Student: The target is thioredoxin from Companilactobacillus: MMNVLKNLTTENFSQKNETGINLLSFSKDWCAQCYTQQPILEQAAEKYRERIHFYQINADDNVDLIKKYNVLSAPSLVVEKDGRAVYDVAGFLDQEQLESIIAYYL
The starting antibody Fv, numbered sequentially along each chain, is: VH: EVQLVESGGGLVQPGGSLRLSCAASGFTIYRKYIHWVRQAPGKGLEWVAVVKASKGSTNYADSVKGRFTISADTSKNTAYLQMNSLRAEDTAVYYCSRLEGSSRLGLDYWGQGTLVTVSS VL: DIQMTQSPSSLSASVGDRVTITCRASQDIGIALAWYQQKPGKAPKLLIYSASYLQSGVPSRFSGSRSGTDFTLTISSLQPEDFATYYCQQIDFSRRRLTFGQGTKVEIK

Backbone model:
Amino acid sequence: MMNVLKNLTTENFSQKNETGINLLSFSKDWCAQCYTQQPILEQAAEKYRERIHFYQINADDNVDLIKKYNVLSAPSLVVEKDGRAVYDVAGFLDQEQLESIIAYYL
Amino acid sequence: EVQLVESGGGLVQPGGSLRLSCAASGFTIYRKYIHWVRQAPGKGLEWVAVVKASKGSTNYADSVKGRFTISADTSKNTAYLQMNSLRAEDTAVYYCSRLEGSSRLGLDYWGQGTLVTVSS
Amino acid sequence: DIQMTQSPSSLSASVGDRVTITCRASQDIGIALAWYQQKPGKAPKLLIYSASYLQSGVPSRFSGSRSGTDFTLTISSLQPEDFATYYCQQIDFSRRRLTFGQGTKVEIK
Repeated sequence: MMNVLKNLTTENFSQKNETGINLLSFSKDWCAQCYTQQPILEQAAEKYRERIHFYQINADDNVDLIKKYNVLSAPSLVVEKDGRAVYDVAGFLDQEQLESIIAYYL
Repeated sequence: EVQLVESGGGLVQPGGSLRLSCAASGFTIYRKYIHWVRQAPGKGLEWVAVVKASKGSTNYADSVKGRFTISADTSKNTAYLQMNSLRAEDTAVYYCSRLEGSSRLGLDYWGQGTLVTVSS
Repeated sequence: DIQMTQSPSSLSASVGDRVTITCRASQDIGIALAWYQQKPGKAPKLLIYSASYLQSGVPSRFSGSRSGTDFTLTISSLQPEDFATYYCQQIDFSRRRLTFGQGTKVEIK
């Protein structure tokens, strides 16, 4: 199964989609909740692939992006609309919680 | 095509030293975790050490700590295991493997292994 | 350190049998467990990652499940090529180490 979340790095950040809805997922190495979060994100990314751009960011490898989005812990989610952060949340999100956030911003 | 190729195994006397290499192709090791796992003849798998080149971070099993050093050379896309003060119980096939590290919890690619025999 | 208790150490089964192999972790490891198959003289091959997700190219007769600290690898209908040794492997996030179970040899009855 291909990973539908695009890896976003300091090096390719300028290629990020700037229109519509983006979900940015922040993780870090050796983070148990991040690995539990991943299947839930992948399921959502497949379900909403036509309407939402899903990105994943490794906090350990991309310190500048962590600063830009003021992300203090992992896992975290940031929702962007037309390139502007409109919502953020720290901590694990189960499927129902993630779906509620998505439904609100669609 | 992702590949890992170990080399540097051989016969060595107790107390001797040996350096193993893990040459990677089809991906860049810089931001990946490279692991060494060994298997003594007729025995199970034993994790040995890990390195991530981008962070310079390493860790070791207690059985080898202080005697083995793992490293990486990103310009050669190669990880190394320097083994010092070798003992008979270090006799094993040594594999290197990659932990995907971004989204999945598993060692997804393994080399063919290189045999280290420690014997007088 | 986290200990993995893999059982059984060996089993005999016939082609077509349902085979179940269990690993128990000494503490909560979440889904941080993988399963491997190893045939004699070959490197291990990843079957299941993150407790229950099938690695690409692995037949669907293999499945993984988790109940608390108990993890199960199931082969729904054993095939001739499945006679091998199976290992579980966990990730200890706090100590940043990996540990393998002792293995389960699946032999032809």

Tutor: Every structure and effect here comes from computational prediction, not measurement.

Student: VL Y53 rests against target P39, and VL R96 against target W30. If I introduce VL Y53V and R96I, does binding go down?

Tutor: Yes, predicted binding drops sharply, and no reliable pose emerges. Shorter, branched side chains may fail to reach those rings. The starting design remains the parent.

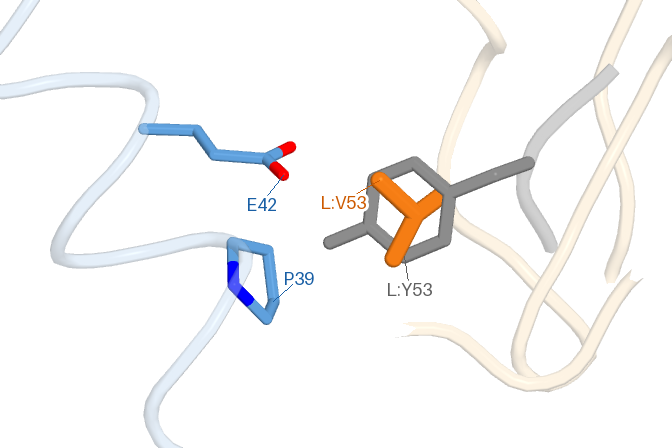
VL Y53V near target P39 and E42, with the old side chain gray, the new one orange and target residues blue. In every panel, a dashed line is a polar contact in that particular model; some don't hold up in repeat predictions, and the text doesn't count them.

Student: VL I31 touches target T36, and VL L98 grazes target W30. Does the VL I31F, L98Q mutant lose affinity?

Tutor: Yes, much of the predicted affinity is lost, along with any dependable pose. The ring may crowd target T36, or glutamine may disturb its loop.

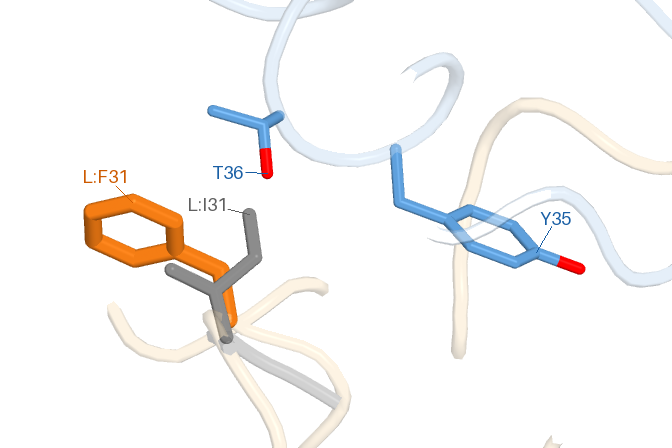
VL I31F beside target Y35 and T36.

Student: VH A53 has no lasting contact, and VH R104 brushes target M1 and Y35. Would VH A53L with R104K strengthen the grip?

Tutor: No, the modelled grip weakens greatly and the pose becomes uncertain. Such faint contacts don't explain it, though leucine may be too bulky for its place in CDR-H2.

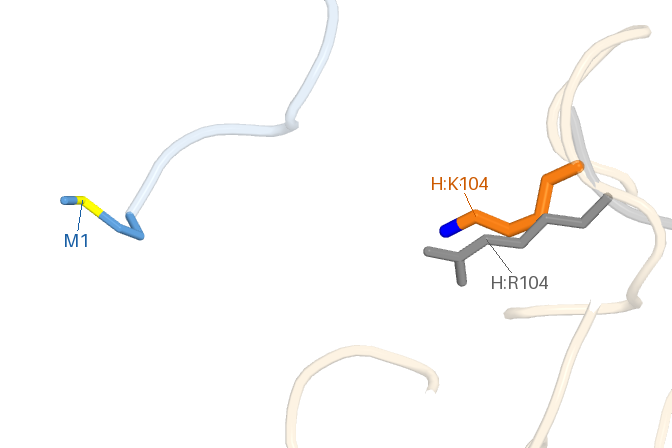
VH R104K near target M1.

Student: VH R31 forms a salt bridge with target E11 and touches D61. True or false: combining VH R31N, VH R104L and VL R96Q, which also alters the contact with target W30, makes binding less tight.

Tutor: False; predicted binding is roughly equal, so the parent stays. The salt bridge goes and VH L104 finds no steady partner, but VL Q96 still lies against target W30. Target Y35 trades a hydrogen bond with the VH G101 backbone for one with VL S50's, and gains contact with VL I91. Gains and losses may cancel.

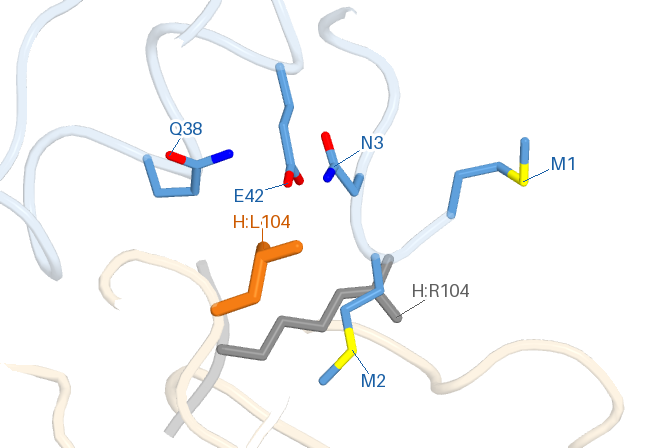
VH R104L near target M1, N3, Q38 and E42.

Student: VH K55 pairs with target D60, and the VH G101 backbone bonds to target Y35. Tell me plainly whether VH K55V with G101Q helps or harms.

Tutor: It helps, by prediction, and becomes the parent. VH V55 still touches target D60, VH Q101 hydrogen-bonds to target Q56, and VH S102 now bonds to target D29 and Y35. A better-anchored CDR-H3 may outweigh the lost salt bridge.

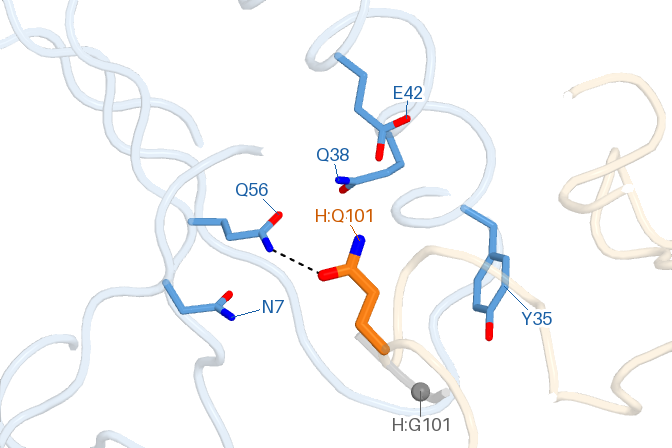
VH G101Q among target Y35, Q38 and Q56.

Student: VH Y33 hydrogen-bonds to and lies against target D29 and W30, while VH Q101 holds target Q56. For VH Y33L with Q101P, which way does binding move?

Tutor: Upward: computed binding improves, and both changes carry forward. VH L33 touches target W30 and VH P101 meets target D29. VH S102 swaps target D29 for the K28 backbone, and VH R31 adds a salt bridge to target D61. Proline may stiffen the loop usefully, though its contribution isn't isolated.

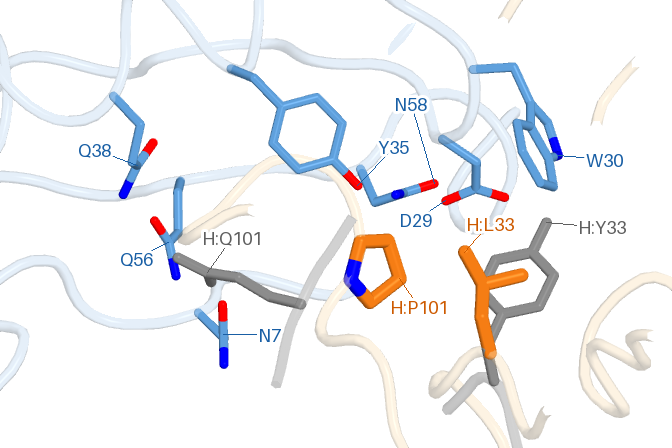
VH Q101P and Y33L near target D29, W30 and Q56.

Student: Now VH R31 pairs with target E11 and D61, VH R104 with target E42 and the M1 backbone, and VH L105 sits on target Y35. If I introduce VH R31Y, R104K and L105K, does binding go down?

Tutor: No, it is predicted to go up, making this the parent. VH Y31 leans on target D61, and VH K105 only grazes target M1. VH K104 hydrogen-bonds to target S27 and lies along C34, Y35 and Q38, while the VH S102 backbone switches to target Q38. Lysine's greasy stem and charged tip seem to suit that spot, which suggests its earlier failure came from VH A53L or the different surrounding loop.

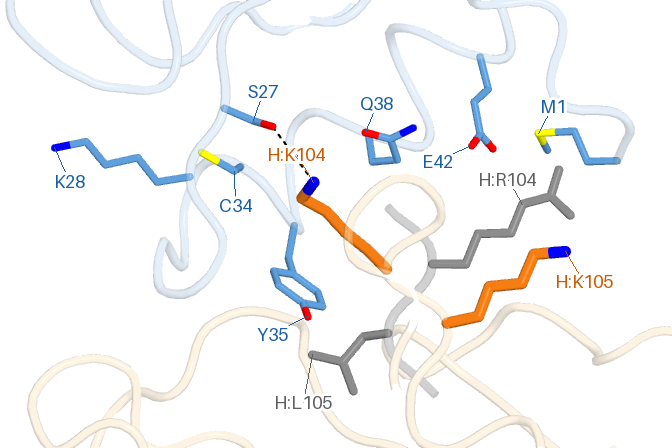
VH R104K and L105K among target M1, S27, C34, Y35, Q38 and E42.

Student: VH K52 bridges target D29 and D61, and VH P101 touches D29. Does the VH K52N, P101Y mutant lose affinity?

Tutor: Yes, the predicted loss is large, with no trustworthy pose. Asparagine cannot balance two acidic residues, and tyrosine may crowd the loop; either could be responsible.

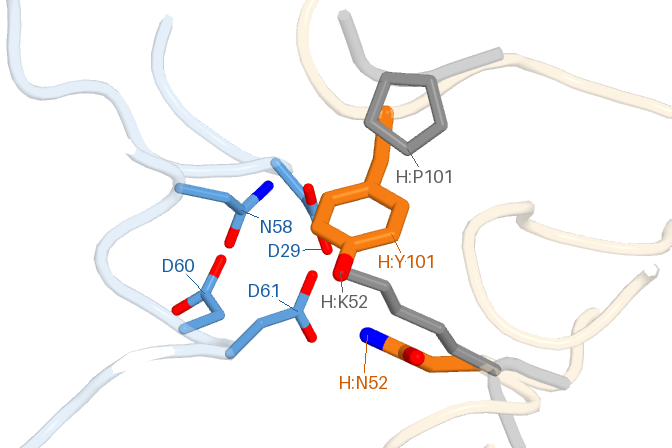
VH P101Y and K52N laid onto the parent's pose, near target D29, D60 and D61.

Student: VH Y30 has no steady partner, the VH S102 backbone bonds to target Q38, and VH K104 bonds to target S27. Would VH Y30I, S102G and K104L strengthen the grip?

Tutor: No, the computed grip is far weaker. VH I30 stays idle, and VH L104 still touches target Y35 and Q38, but both hydrogen bonds vanish. Leucine has no polar tip, and glycine may loosen the loop.

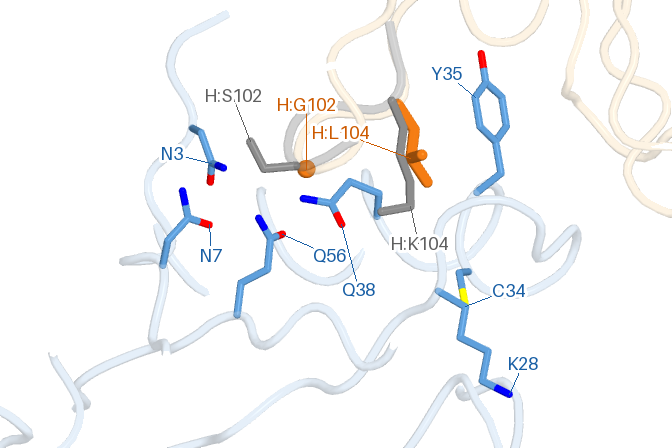
VH K104L and S102G near target C34, Y35, Q38 and Q56.

Student: VH S103 skims target Q38 and E42, VL Y53 touches target M1 and P39, and VL F93 covers target W30, C31, A32 and Y35. True or false: VH S103A with VL Y53I and F93V binds less tightly.

Tutor: True, much less tightly in the prediction. VL V93 loses target Y35, VL I53 loses target M1, and the pose shifts, breaking the VH S102 and K104 hydrogen bonds. The two aromatic rings may help hold the Fv in place.

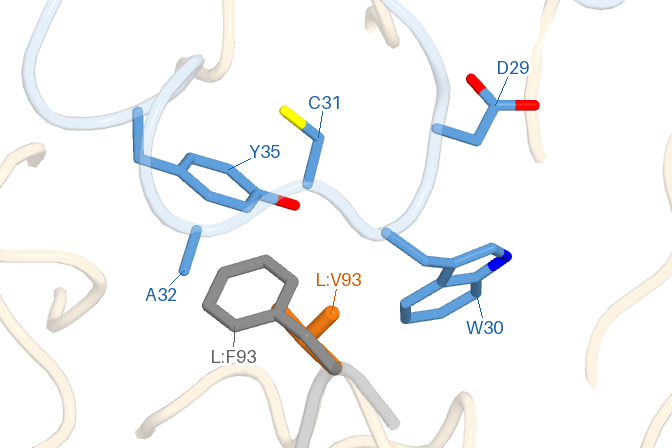
VL F93V against target W30, C31, A32 and Y35.

Student: VH K32 makes no steady contact, VH P101 touches target D29, and VH K104 reaches target S27. Do VH K32I, P101G and K104L together help or harm?

Tutor: They harm predicted binding badly. VH I32 finds no partner, VH G101 hardly reaches target D29, and VH L104 keeps the packing but not the hydrogen bond. Packing alone seems insufficient in this parent, especially with a floppier loop.

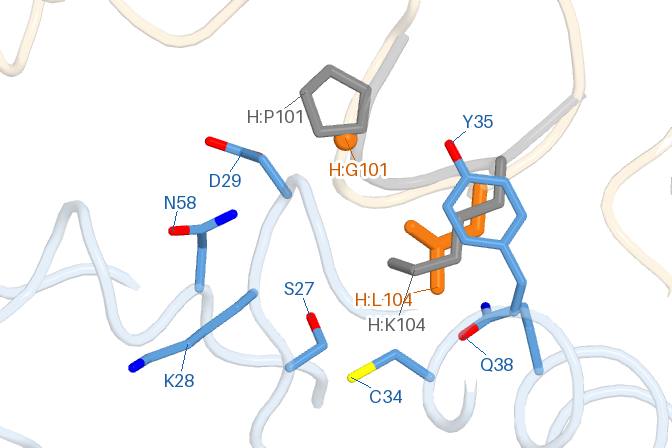
VH K104L and P101G near target S27, D29, C34, Y35 and Q38.

Student: VH Y31 rests on target D61. Which way does binding move with VH Y31R, P101G and K104R, which also alter the contacts with target D29 and S27?

Tutor: Downward: modelled binding deteriorates. VH R31 regains salt bridges to target E11 and D61, but VH G101 loses contact, and VH R104 bonds to target K28 and Y35 instead of S27. The added charge pairs apparently cannot offset the altered CDR-H3.

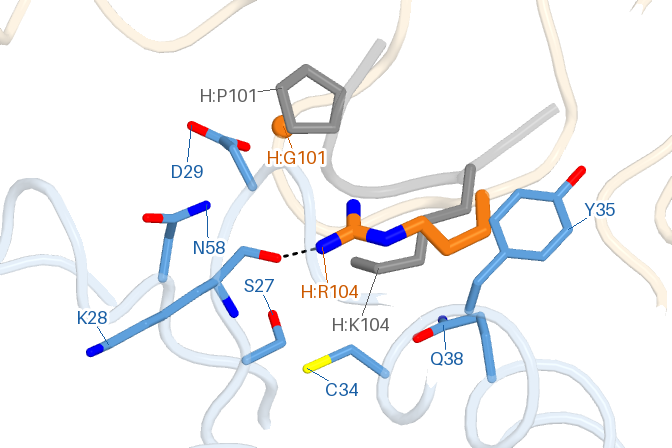
VH K104R and P101G near target S27, K28, D29 and Y35.

Student: VH Y31 touches target D61, while VL F93 and R96 both meet target W30. If I introduce VH Y31I with VL F93L and R96L, does binding go down?

Tutor: Yes, it is expected to drop steeply, and no pose is convincing. Smaller aliphatic side chains may cover target W30 poorly, though the blame can't be divided.

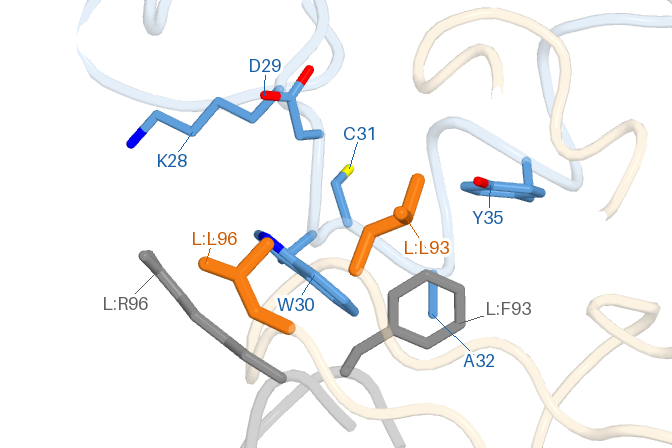
VL F93L and R96L laid onto the parent's pose, near target W30, C31, A32 and Y35.

Student: VH L33 only brushes target D29 and W30, VH P101 touches D29, and VH K104 bonds to target S27. Does the VH L33F, P101G, K104L mutant lose affinity?

Tutor: Yes, predicted affinity falls. VH F33 sits against target D29 and W30, and VH K105 gains a salt bridge to target E42, but the bonds to target S27 and Q38 disappear. Again, CDR-H3 anchoring seems to matter more.

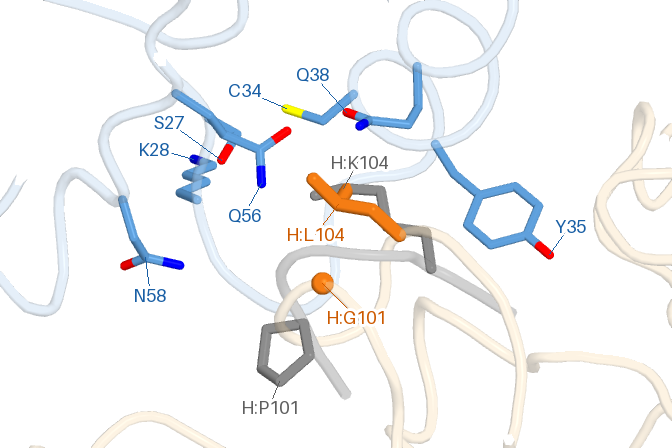
VH K104L and P101G near target S27, C34, Q38 and Q56.

Student: Would VH Y31F, at the target D61 contact, with VL R96Y, at the target W30 contact, strengthen the grip?

Tutor: No, the predicted grip weakens severely, leaving no credible pose. The first change removes just a hydroxyl, so I suspect the rigid ring at VL 96, without proof.

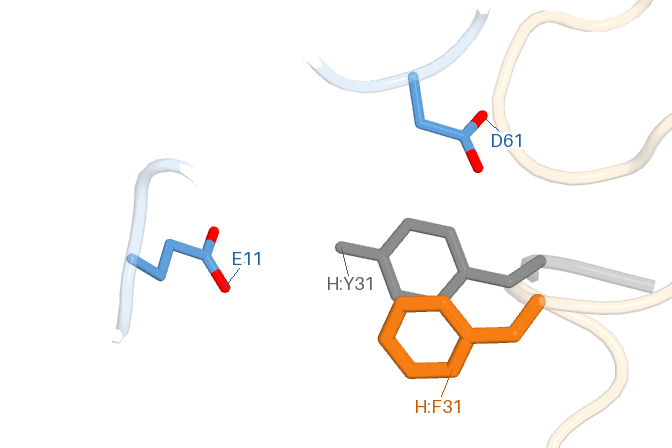
VH Y31F laid onto the parent's pose, near target E11 and D61.

Student: Which design is best overall?

Tutor: The current parent, carrying VH R31Y, Y33L, K55V, G101P, R104K and L105K, with VL unchanged. Its interface is confidently modelled, and its predicted binding is far better than the start's.
Its sequence is: VH: EVQLVESGGGLVQPGGSLRLSCAASGFTIYYKLIHWVRQAPGKGLEWVAVVKASVGSTNYADSVKGRFTISADTSKNTAYLQMNSLRAEDTAVYYCSRLEPSSKKGLDYWGQGTLVTVSS VL: DIQMTQSPSSLSASVGDRVTITCRASQDIGIALAWYQQKPGKAPKLLIYSASYLQSGVPSRFSGSRSGTDFTLTISSLQPEDFATYYCQQIDFSRRRLTFGQGTKVEIK

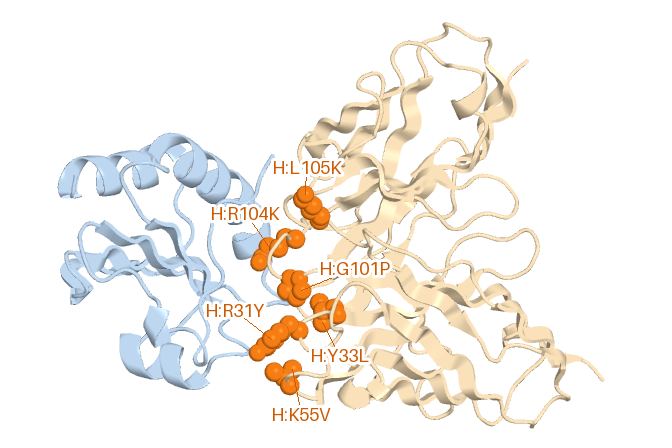
The final complex, with the target pale blue, the binder pale orange and the side chains that differ from the start as orange spheres.

Student: What does this target want from a binder?

Tutor: The predictions favor covering target W30 and Y35 with hydrophobic side chains, chiefly aromatic VL F93 supported by VL I31 and I91, and keeping aromatic VL Y53 on target P39. VL 96 seems to prefer a long, polar side chain, arginine or glutamine.

They also favor positive VH K52 between target D29 and D61, rigid VH P101, the VH S102 backbone bond to target Q38, and VH K104 reaching past Y35 to S27. Salt bridges from VH 31 and 55 appear dispensable.

They disfavor shrinking the VL aromatics, putting glycine into the improved CDR-H3, or removing the charge at VH 52 or the lysine at VH 104. Every mutant combines changes, so each single-position preference is an inference.